Student: The target is succinate dehydrogenase from Rhodobacterales.

Target sequence: MLRALAIGLTAVSLSGCVTDGIVQDTSREAAKRVVTPIVVDKFPGGNTEAYSNCIIDNATTDEIFSLAKAAVTGVDQSTVNTVVTISTRGDTLKCFLKAELGSVTG

Starting minibinder: NDSEDDEEAKELFDKLFDIAKDFSEELAKFIEENGDDDDEAIDMIARFIKYIKAFIKALPKRLGKKTIEKLIEVLA

Predicted complex (target, then binder):
Amino acid sequence: MLRALAIGLTAVSLSGCVTDGIVQDTSREAAKRVVTPIVVDKFPGGNTEAYSNCIIDNATTDEIFSLAKAAVTGVDQSTVNTVVTISTRGDTLKCFLKAELGSVTG
Amino acid sequence: NDSEDDEEAKELFDKLFDIAKDFSEELAKFIEENGDDDDEAIDMIARFIKYIKAFIKALPKRLGKKTIEKLIEVLA
């Protein structure tokens, strides 16, 4: 218990950027678990995994945490809204195009 | 390494970039004008994906993997 608290505090102190990276990486995996079923349901003609990655890669940090929270609290309309917001960004659409080109080479 | 392959890659890049840019601008305009109509925004994205798939299907078969990989890198 005390060692776990010390490791947590040390990790935050020693590696502010690394701690943010680790928390964001874990949150990205949870967010991806939330986004993937939405993509399957809403974008049936696409490369689901690549589209999920495109959405996650173009999400802001706040959006990632919102999506990750939905993995615990459940998907609702605000979750779908967040996915749509990210998906309508120009960089996300270019990422979808890139994903389709990659599937031809794959 | 032929100049014809390089010119073909540039032409394809310009078309793909224009397609992505045009749809991005139309989606942003639609969202601005219609607010949070998630269902219609999803439908527009799905139509964009269908258009990309059709465009890629129509690409000349002689375009090699290297040319397509180059296009993917430039789009990044």

All structures and binding effects here are computed predictions, not measurements.

What does D36S/F48I/L71G do to the binder?

Tutor: Originally, F48 rests on target L93, while D36 and L71 graze target N81 and L101. Predicted affinity falls, and no reliable pose emerges. Losing the ring or putting glycine in a helix could be responsible. The starting design remains the reference, our best so far.

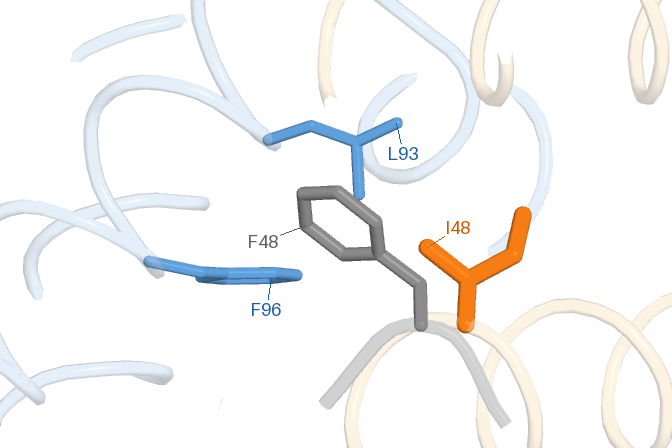
F48I beside target L93 and F96, with the old side chain gray, the new one orange and target residues blue. In every panel, a dashed line is a polar contact in that particular model; a bond that most other predictions lack is treated as absent in the text.

Student: What about F48R/I52V/E69D?

Tutor: F48 meets target L93, I52 meets target L97 and E100, and E69 brushes target T105. The modelled interface deteriorates, leaving the binder's placement uncertain. Arginine's charge may suit the leucine surface poorly, though its effect isn't isolated.

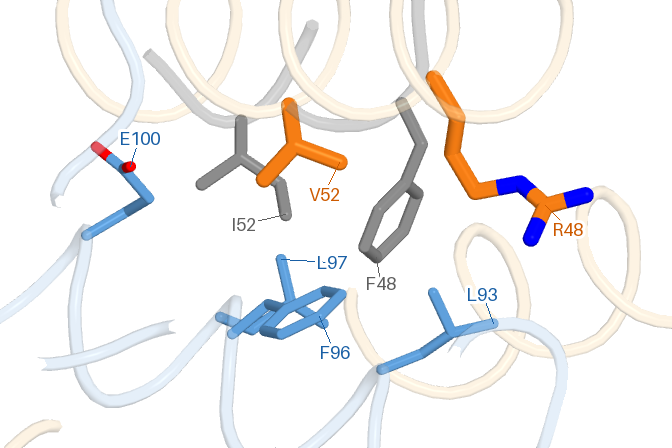
I52V and F48R with target L93, F96, L97 and E100.

Student: And L71Y alone?

Tutor: L71, in helix 3, only skims target L101. This substitution is predicted to strengthen binding greatly, and the mutant becomes the reference. Tyrosine makes no lasting target contact, but binder F13 now reaches target L101, and binder F17 shifts from target K94 to L97. The ring probably acts indirectly, adjusting how helix 1 sits.

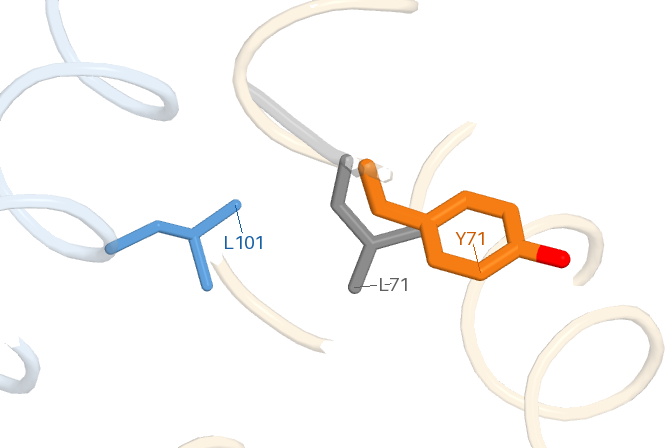
L71Y with target L101.

Student: How does I56F fare?

Tutor: I56, in helix 2, nestles against target E100, L101 and V104. Predicted affinity falls sharply, with no dependable pose. A rigid ring may fit this spot less well than compact isoleucine.

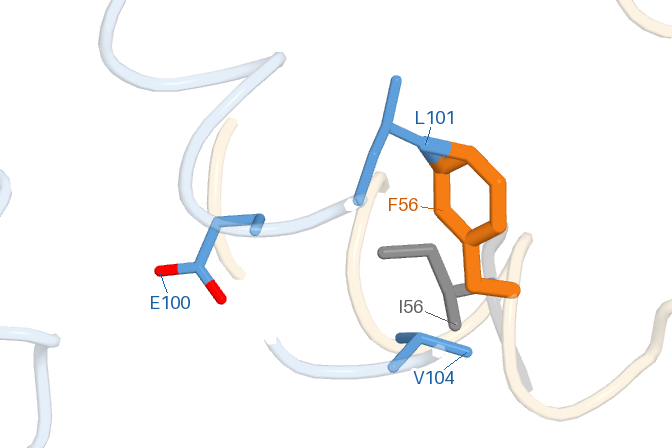
I56F with target E100, L101 and V104.

Student: What happens with L27I/K53L/K65E?

Tutor: L27 contacts target T88 and L93, K53 forms a salt bridge with target E100, and K65 grazes target V104 and T105. The modelled interface deteriorates severely, and no convincing complex forms. Leucine cannot keep the salt bridge, which is one plausible cause.

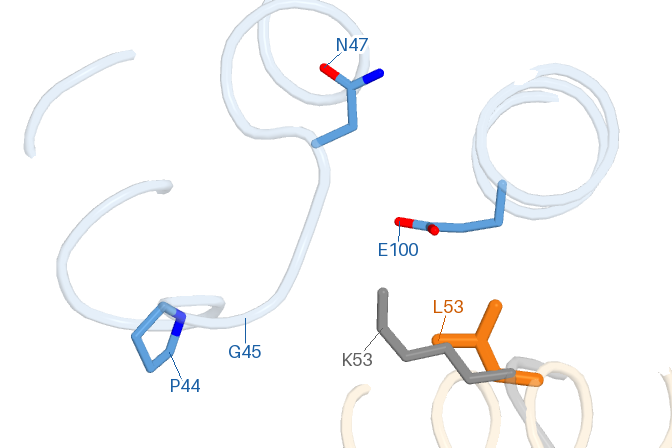
K53L with target P44, G45, N47 and E100.

Student: And I42V/E69R/L75I?

Tutor: I42 lies against target K42, F43 and V84, E69 against target T105, and L75 against target K94, L97 and K98. Predicted affinity rises, so all three enter the reference. Those contacts persist, and R69 adds a hydrogen bond to the backbone of target T105. Arginine's long, hydrogen-donating side chain may help, but so may subtler packing changes.

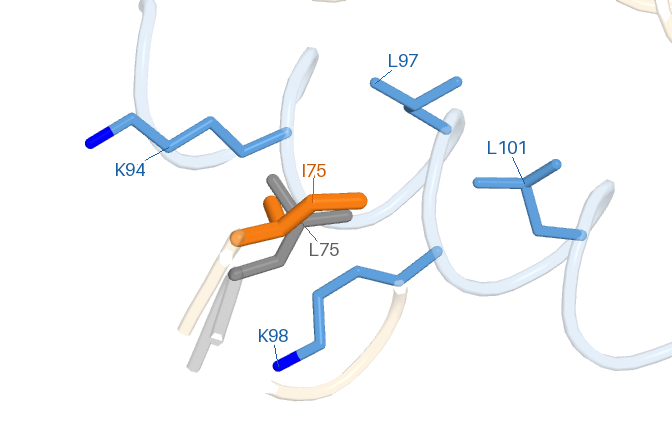
L75I with target K94, L97, K98 and L101.

Student: What does A20Y/I56Y/K65N do?

Tutor: A20 brushes target L97, I56 occupies its site on target E100, L101 and V104, and K65 meets target T105. The mutant is predicted to weaken binding. Y20 gains target L93, K94 and L97 and a hydrogen bond to the G90 backbone. However, Y56 loses target E100, N65 and binder I68 leave target T105, and binder R69 loses its hydrogen bond. Those losses seem to outweigh the gains.

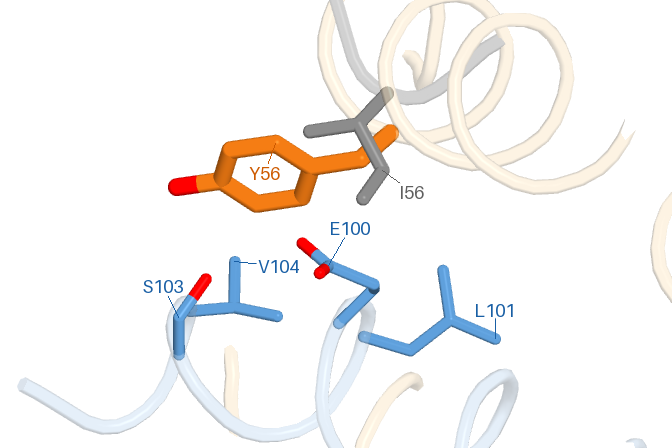
I56Y with target E100, L101, S103 and V104.

Student: How about F13L/F23H/K65R?

Tutor: The old residues touch target L101, L93 and T105, respectively. Predicted affinity falls steeply. Each replacement keeps its partner, so those contacts explain little. Binder I45 and I75 lose target F96 and K94, perhaps because replacing two phenylalanines disturbs the binder's own packing.

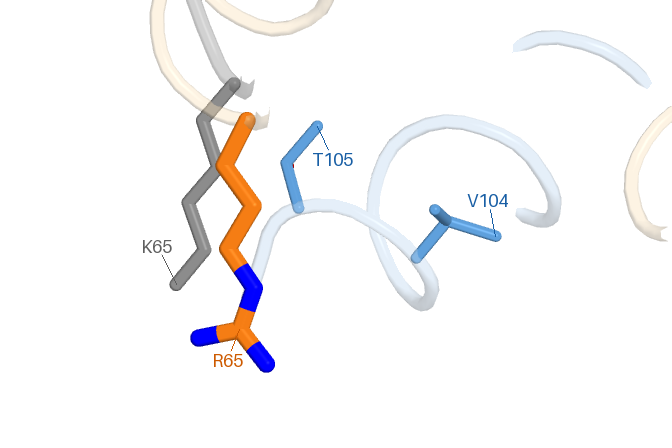
K65R with target V104 and T105.

Student: And F23A/F48V/A76F?

Tutor: F23 and F48 both press on target L93, while the terminal A76 skims target K98. The modelled interface deteriorates greatly, without a trustworthy pose. Shrinking both rings probably leaves that leucine poorly covered, although the added bulk at the terminus could contribute.

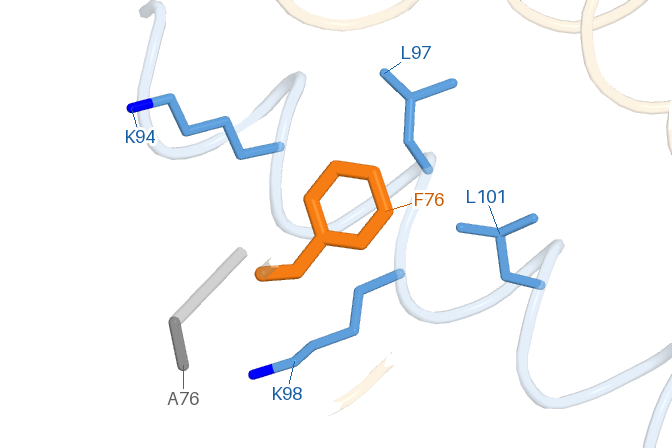
A76F with target K94, L97, K98 and L101.

Student: What about A41I/P60Q/A76P?

Tutor: A41 scarcely reaches target V84 and T88, P60 has no stable target partner, and A76 skims target K98. The modelled interface improves, making this the reference. I41 settles on target V84, Q60 grazes target V104, and the P76 backbone hydrogen-bonds to target K98. Binder D36 also bonds to target N81, and binder F17 adds target K94 and L101. Filling a hydrophobic gap and removing a proline from helix 2 could both help.

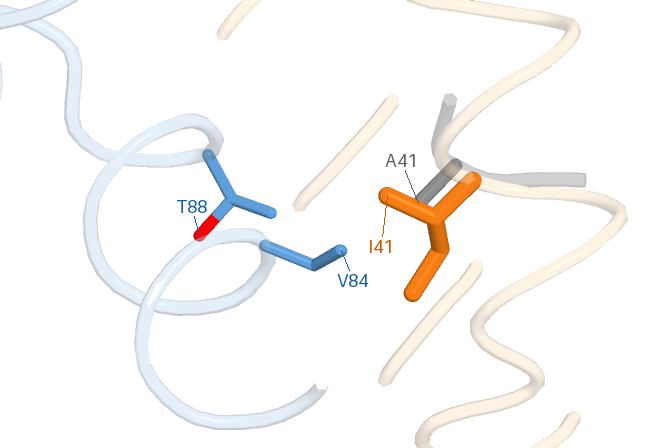
A41I with target V84 and T88.

Student: How does L16F/A20V/K53R compare?

Tutor: L16 contacts target L97 and L101, A20 brushes target L97, and K53 bonds to target E100 and the G45 backbone. The mutant is predicted to weaken binding substantially. Those contacts survive and V20 adds target L93, but binder F17, F48 and I49 lose target L101, L93 and F43, respectively. Extra bulk on helix 1 may displace its neighbours.

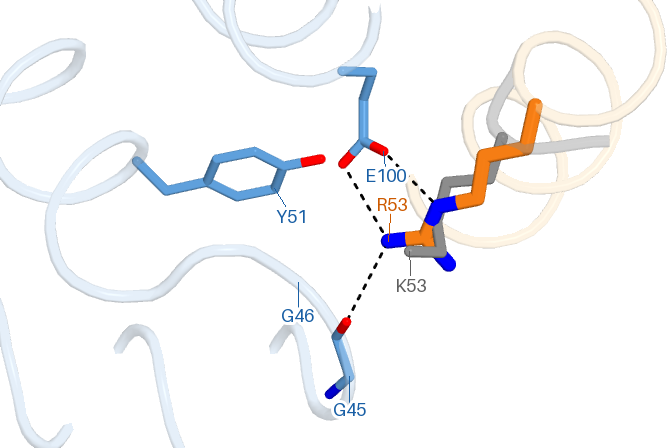
K53R with target G45, G46, Y51 and E100.

Student: And F13W by itself?

Tutor: F13, in helix 1, leans on target L101. Predicted affinity falls. Tryptophan keeps that contact, but binder L16 loses it, and binder F17 loses both target L97 and L101. Despite new contacts from binder A20 and S24, the larger ring seems to shift the helix off these leucines.

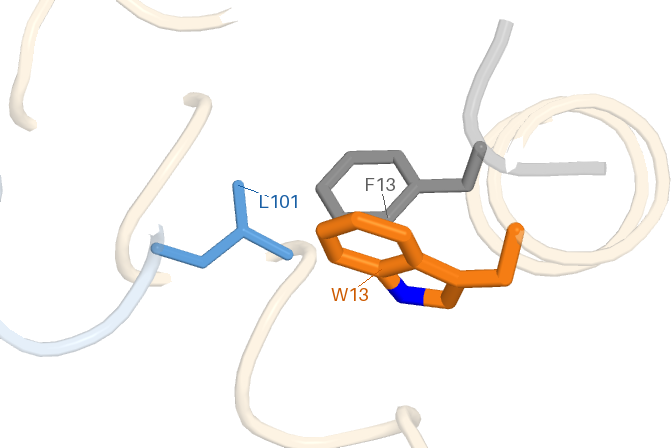
F13W with target L101, the old binder laid onto the new pose.

Student: What comes of L16F/F23Y/I41L?

Tutor: L16 spans target L97 and L101, F23 meets target L93, and I41 meets target V84. The modelled interface deteriorates markedly. Y23 keeps its partner and L41 adds target T88, but F16 and binder F17 both lose target L101. Crowding along helix 1 is again a possible cause.

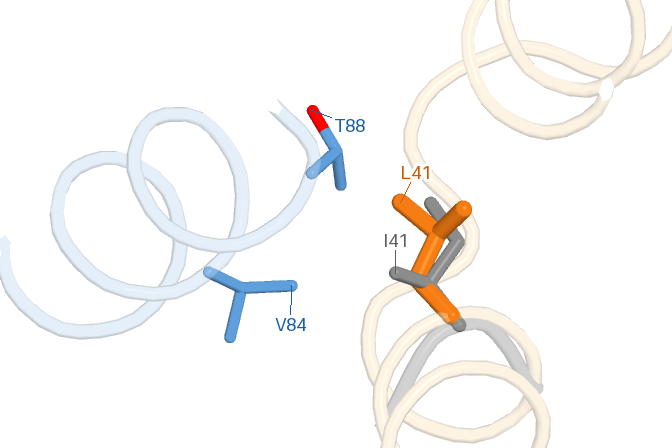
I41L with target V84 and T88.

Student: And F17Y/I56A/P76Y?

Tutor: F17 covers target K94, L97 and L101, I56 meets target E100, L101 and V104, and P76 bonds to target K98. This combination is predicted to weaken binding. A56 retains its partners, but Y17 keeps only target K94, and Y76 touches target K98 without the hydrogen bond. Thinner hydrophobic coverage and the lost bond may both matter.

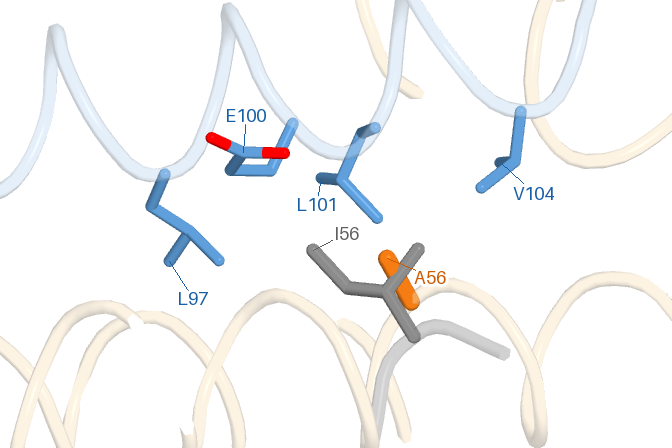
I56A with target L97, E100, L101 and V104.

Student: What does I31K/D36E/R69Y change?

Tutor: I31 sits on target T88, while D36 and R69 hydrogen-bond to target N81 and the T105 backbone. Predicted affinity falls. K31 adds a hydrogen bond to target T88, and E36 switches to target T85. Y69 touches target T105 without bonding, and binder K65 and I68 lose that residue, suggesting a looser hold by helix 3.

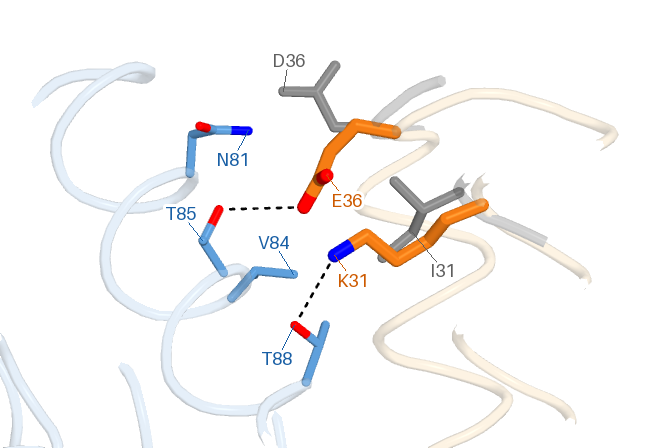
D36E and I31K with target N81, V84, T85 and T88.

Student: How about D36Y/K65T/I75E?

Tutor: D36 bonds to target N81, while K65 and I75 rest on target T105 and K98. The modelled interface deteriorates. Y36 bonds to target T85 and the N81 backbone and covers V84, apparently displacing binder D38 from target N81 and V84. T65 keeps its contact, but E75 hardly reaches target K98 despite their opposite charges.

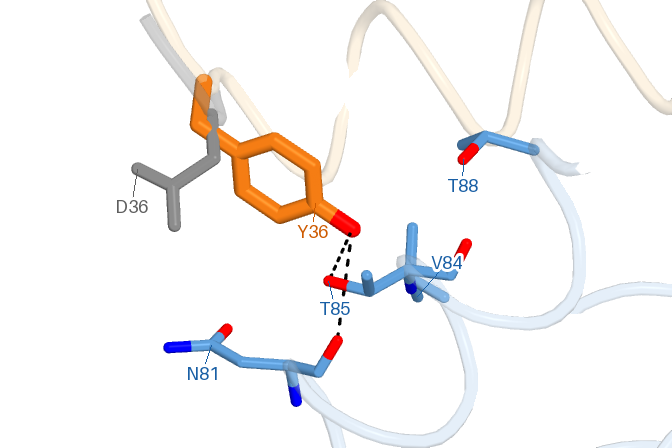
D36Y with target N81, V84, T85 and T88.

Student: And I49Y?

Tutor: I49, in helix 2, lies against target F43 and Y51. Predicted affinity falls sharply. Tyrosine leaves both rings for target L93 and F96, bonding to the L93 backbone, while binder F48 loses that leucine. The new bond probably cannot repay the lost packing.

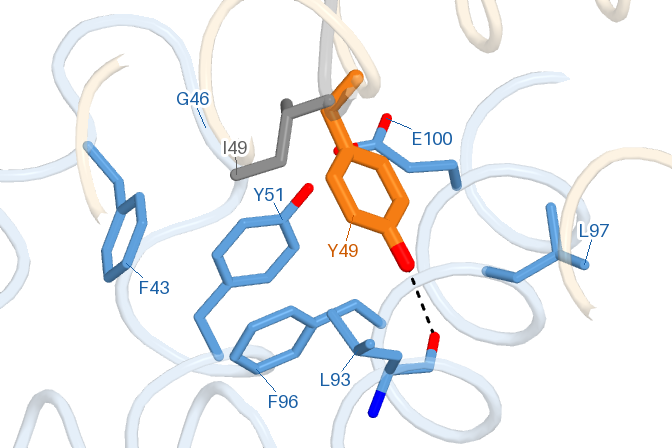
I49Y with target residues including F43, Y51, L93 and F96.

Student: What about F13W/F17I/I49L?

Tutor: F13 touches target L101, F17 spans target K94, L97 and L101, and I49 meets target F43 and Y51. The mutant is predicted to weaken binding greatly. W13 adds target L97, but I17 loses both leucines, and L49 trades target F43 for F96. Side-chain shape seems to matter even when hydrophobicity is preserved.

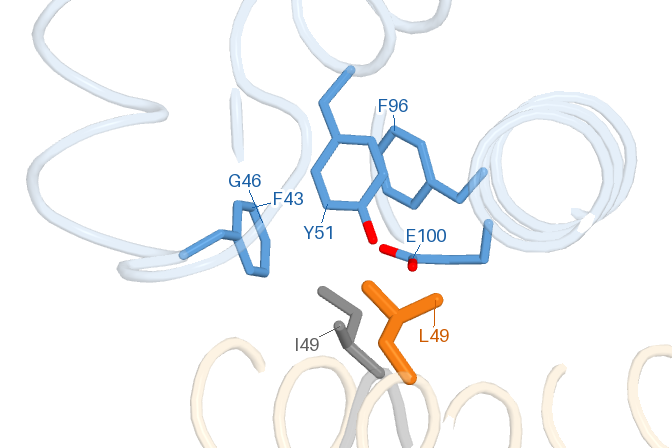
I49L with target F43, G46, Y51, F96 and E100.

Student: And I45D/F48M/I56P?

Tutor: In helix 2, I45 contacts target F43 and S87, F48 target L93, and I56 target E100, L101 and V104. The modelled interface deteriorates severely, with no credible pose. Burying aspartate and interrupting a helix with proline are both likely liabilities.

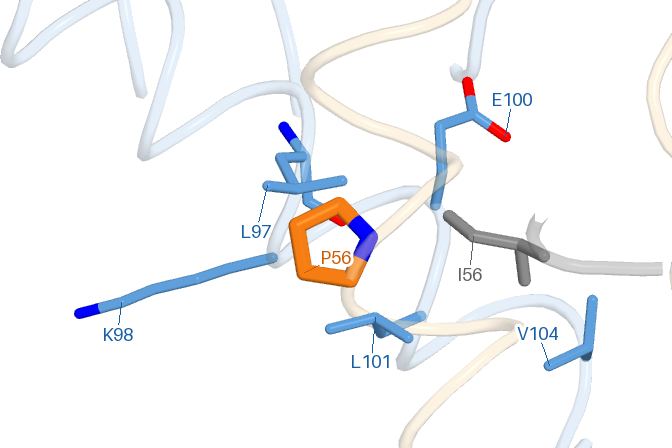
I56P with target L97, K98, E100, L101 and V104, the mutant laid onto the earlier design's pose.

Student: Which design comes out best overall?

Tutor: The one combining L71Y, I42V/E69R/L75I and A41I/P60Q/A76P, with predicted affinity far above the start.

Its sequence: NDSEDDEEAKELFDKLFDIAKDFSEELAKFIEENGDDDDEIVDMIARFIKYIKAFIKALQKRLGKKTIRKYIEVIP

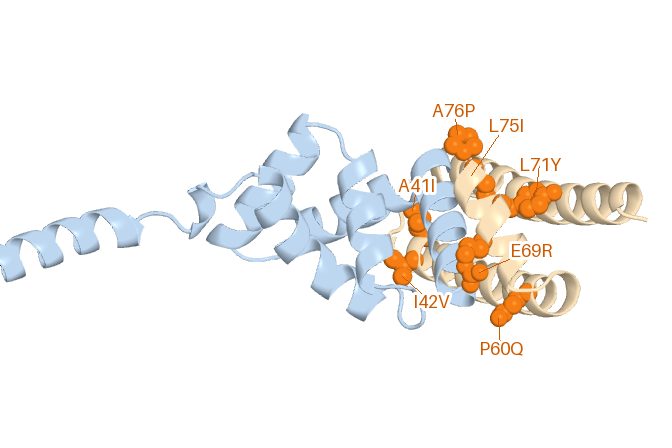
The final complex, with the target pale blue, the binder pale orange and side chains that differ from the start as orange spheres.

Student: So what does this target want from a binder?

Tutor: The predictions favor closely fitted hydrophobic coverage of target L93, L97 and L101, supplied by binder phenylalanines at 13, 17, 23 and 48, plus L16 and I52. Tyrosine at binder position 71 appears to support this indirectly. Along helix 2, they favor branched aliphatic side chains: I41 and V42 on target V84, I45 and I49 on target F43, and I56 on target L101 and V104.

Polar contacts complete the modelled interface: binder D36 and D38 with target N81, binder K53 with target E100, binder R69 with the target T105 backbone, and the binder P76 backbone with target K98.

The clearest things to avoid are tryptophan at binder position 13, tyrosine at 49 and phenylalanine at 56, each predicted to weaken binding alone. Combined substitutions also argue, less directly, against charges on the hydrophobic face, glycine or proline within helices, and new contacts that displace existing packing.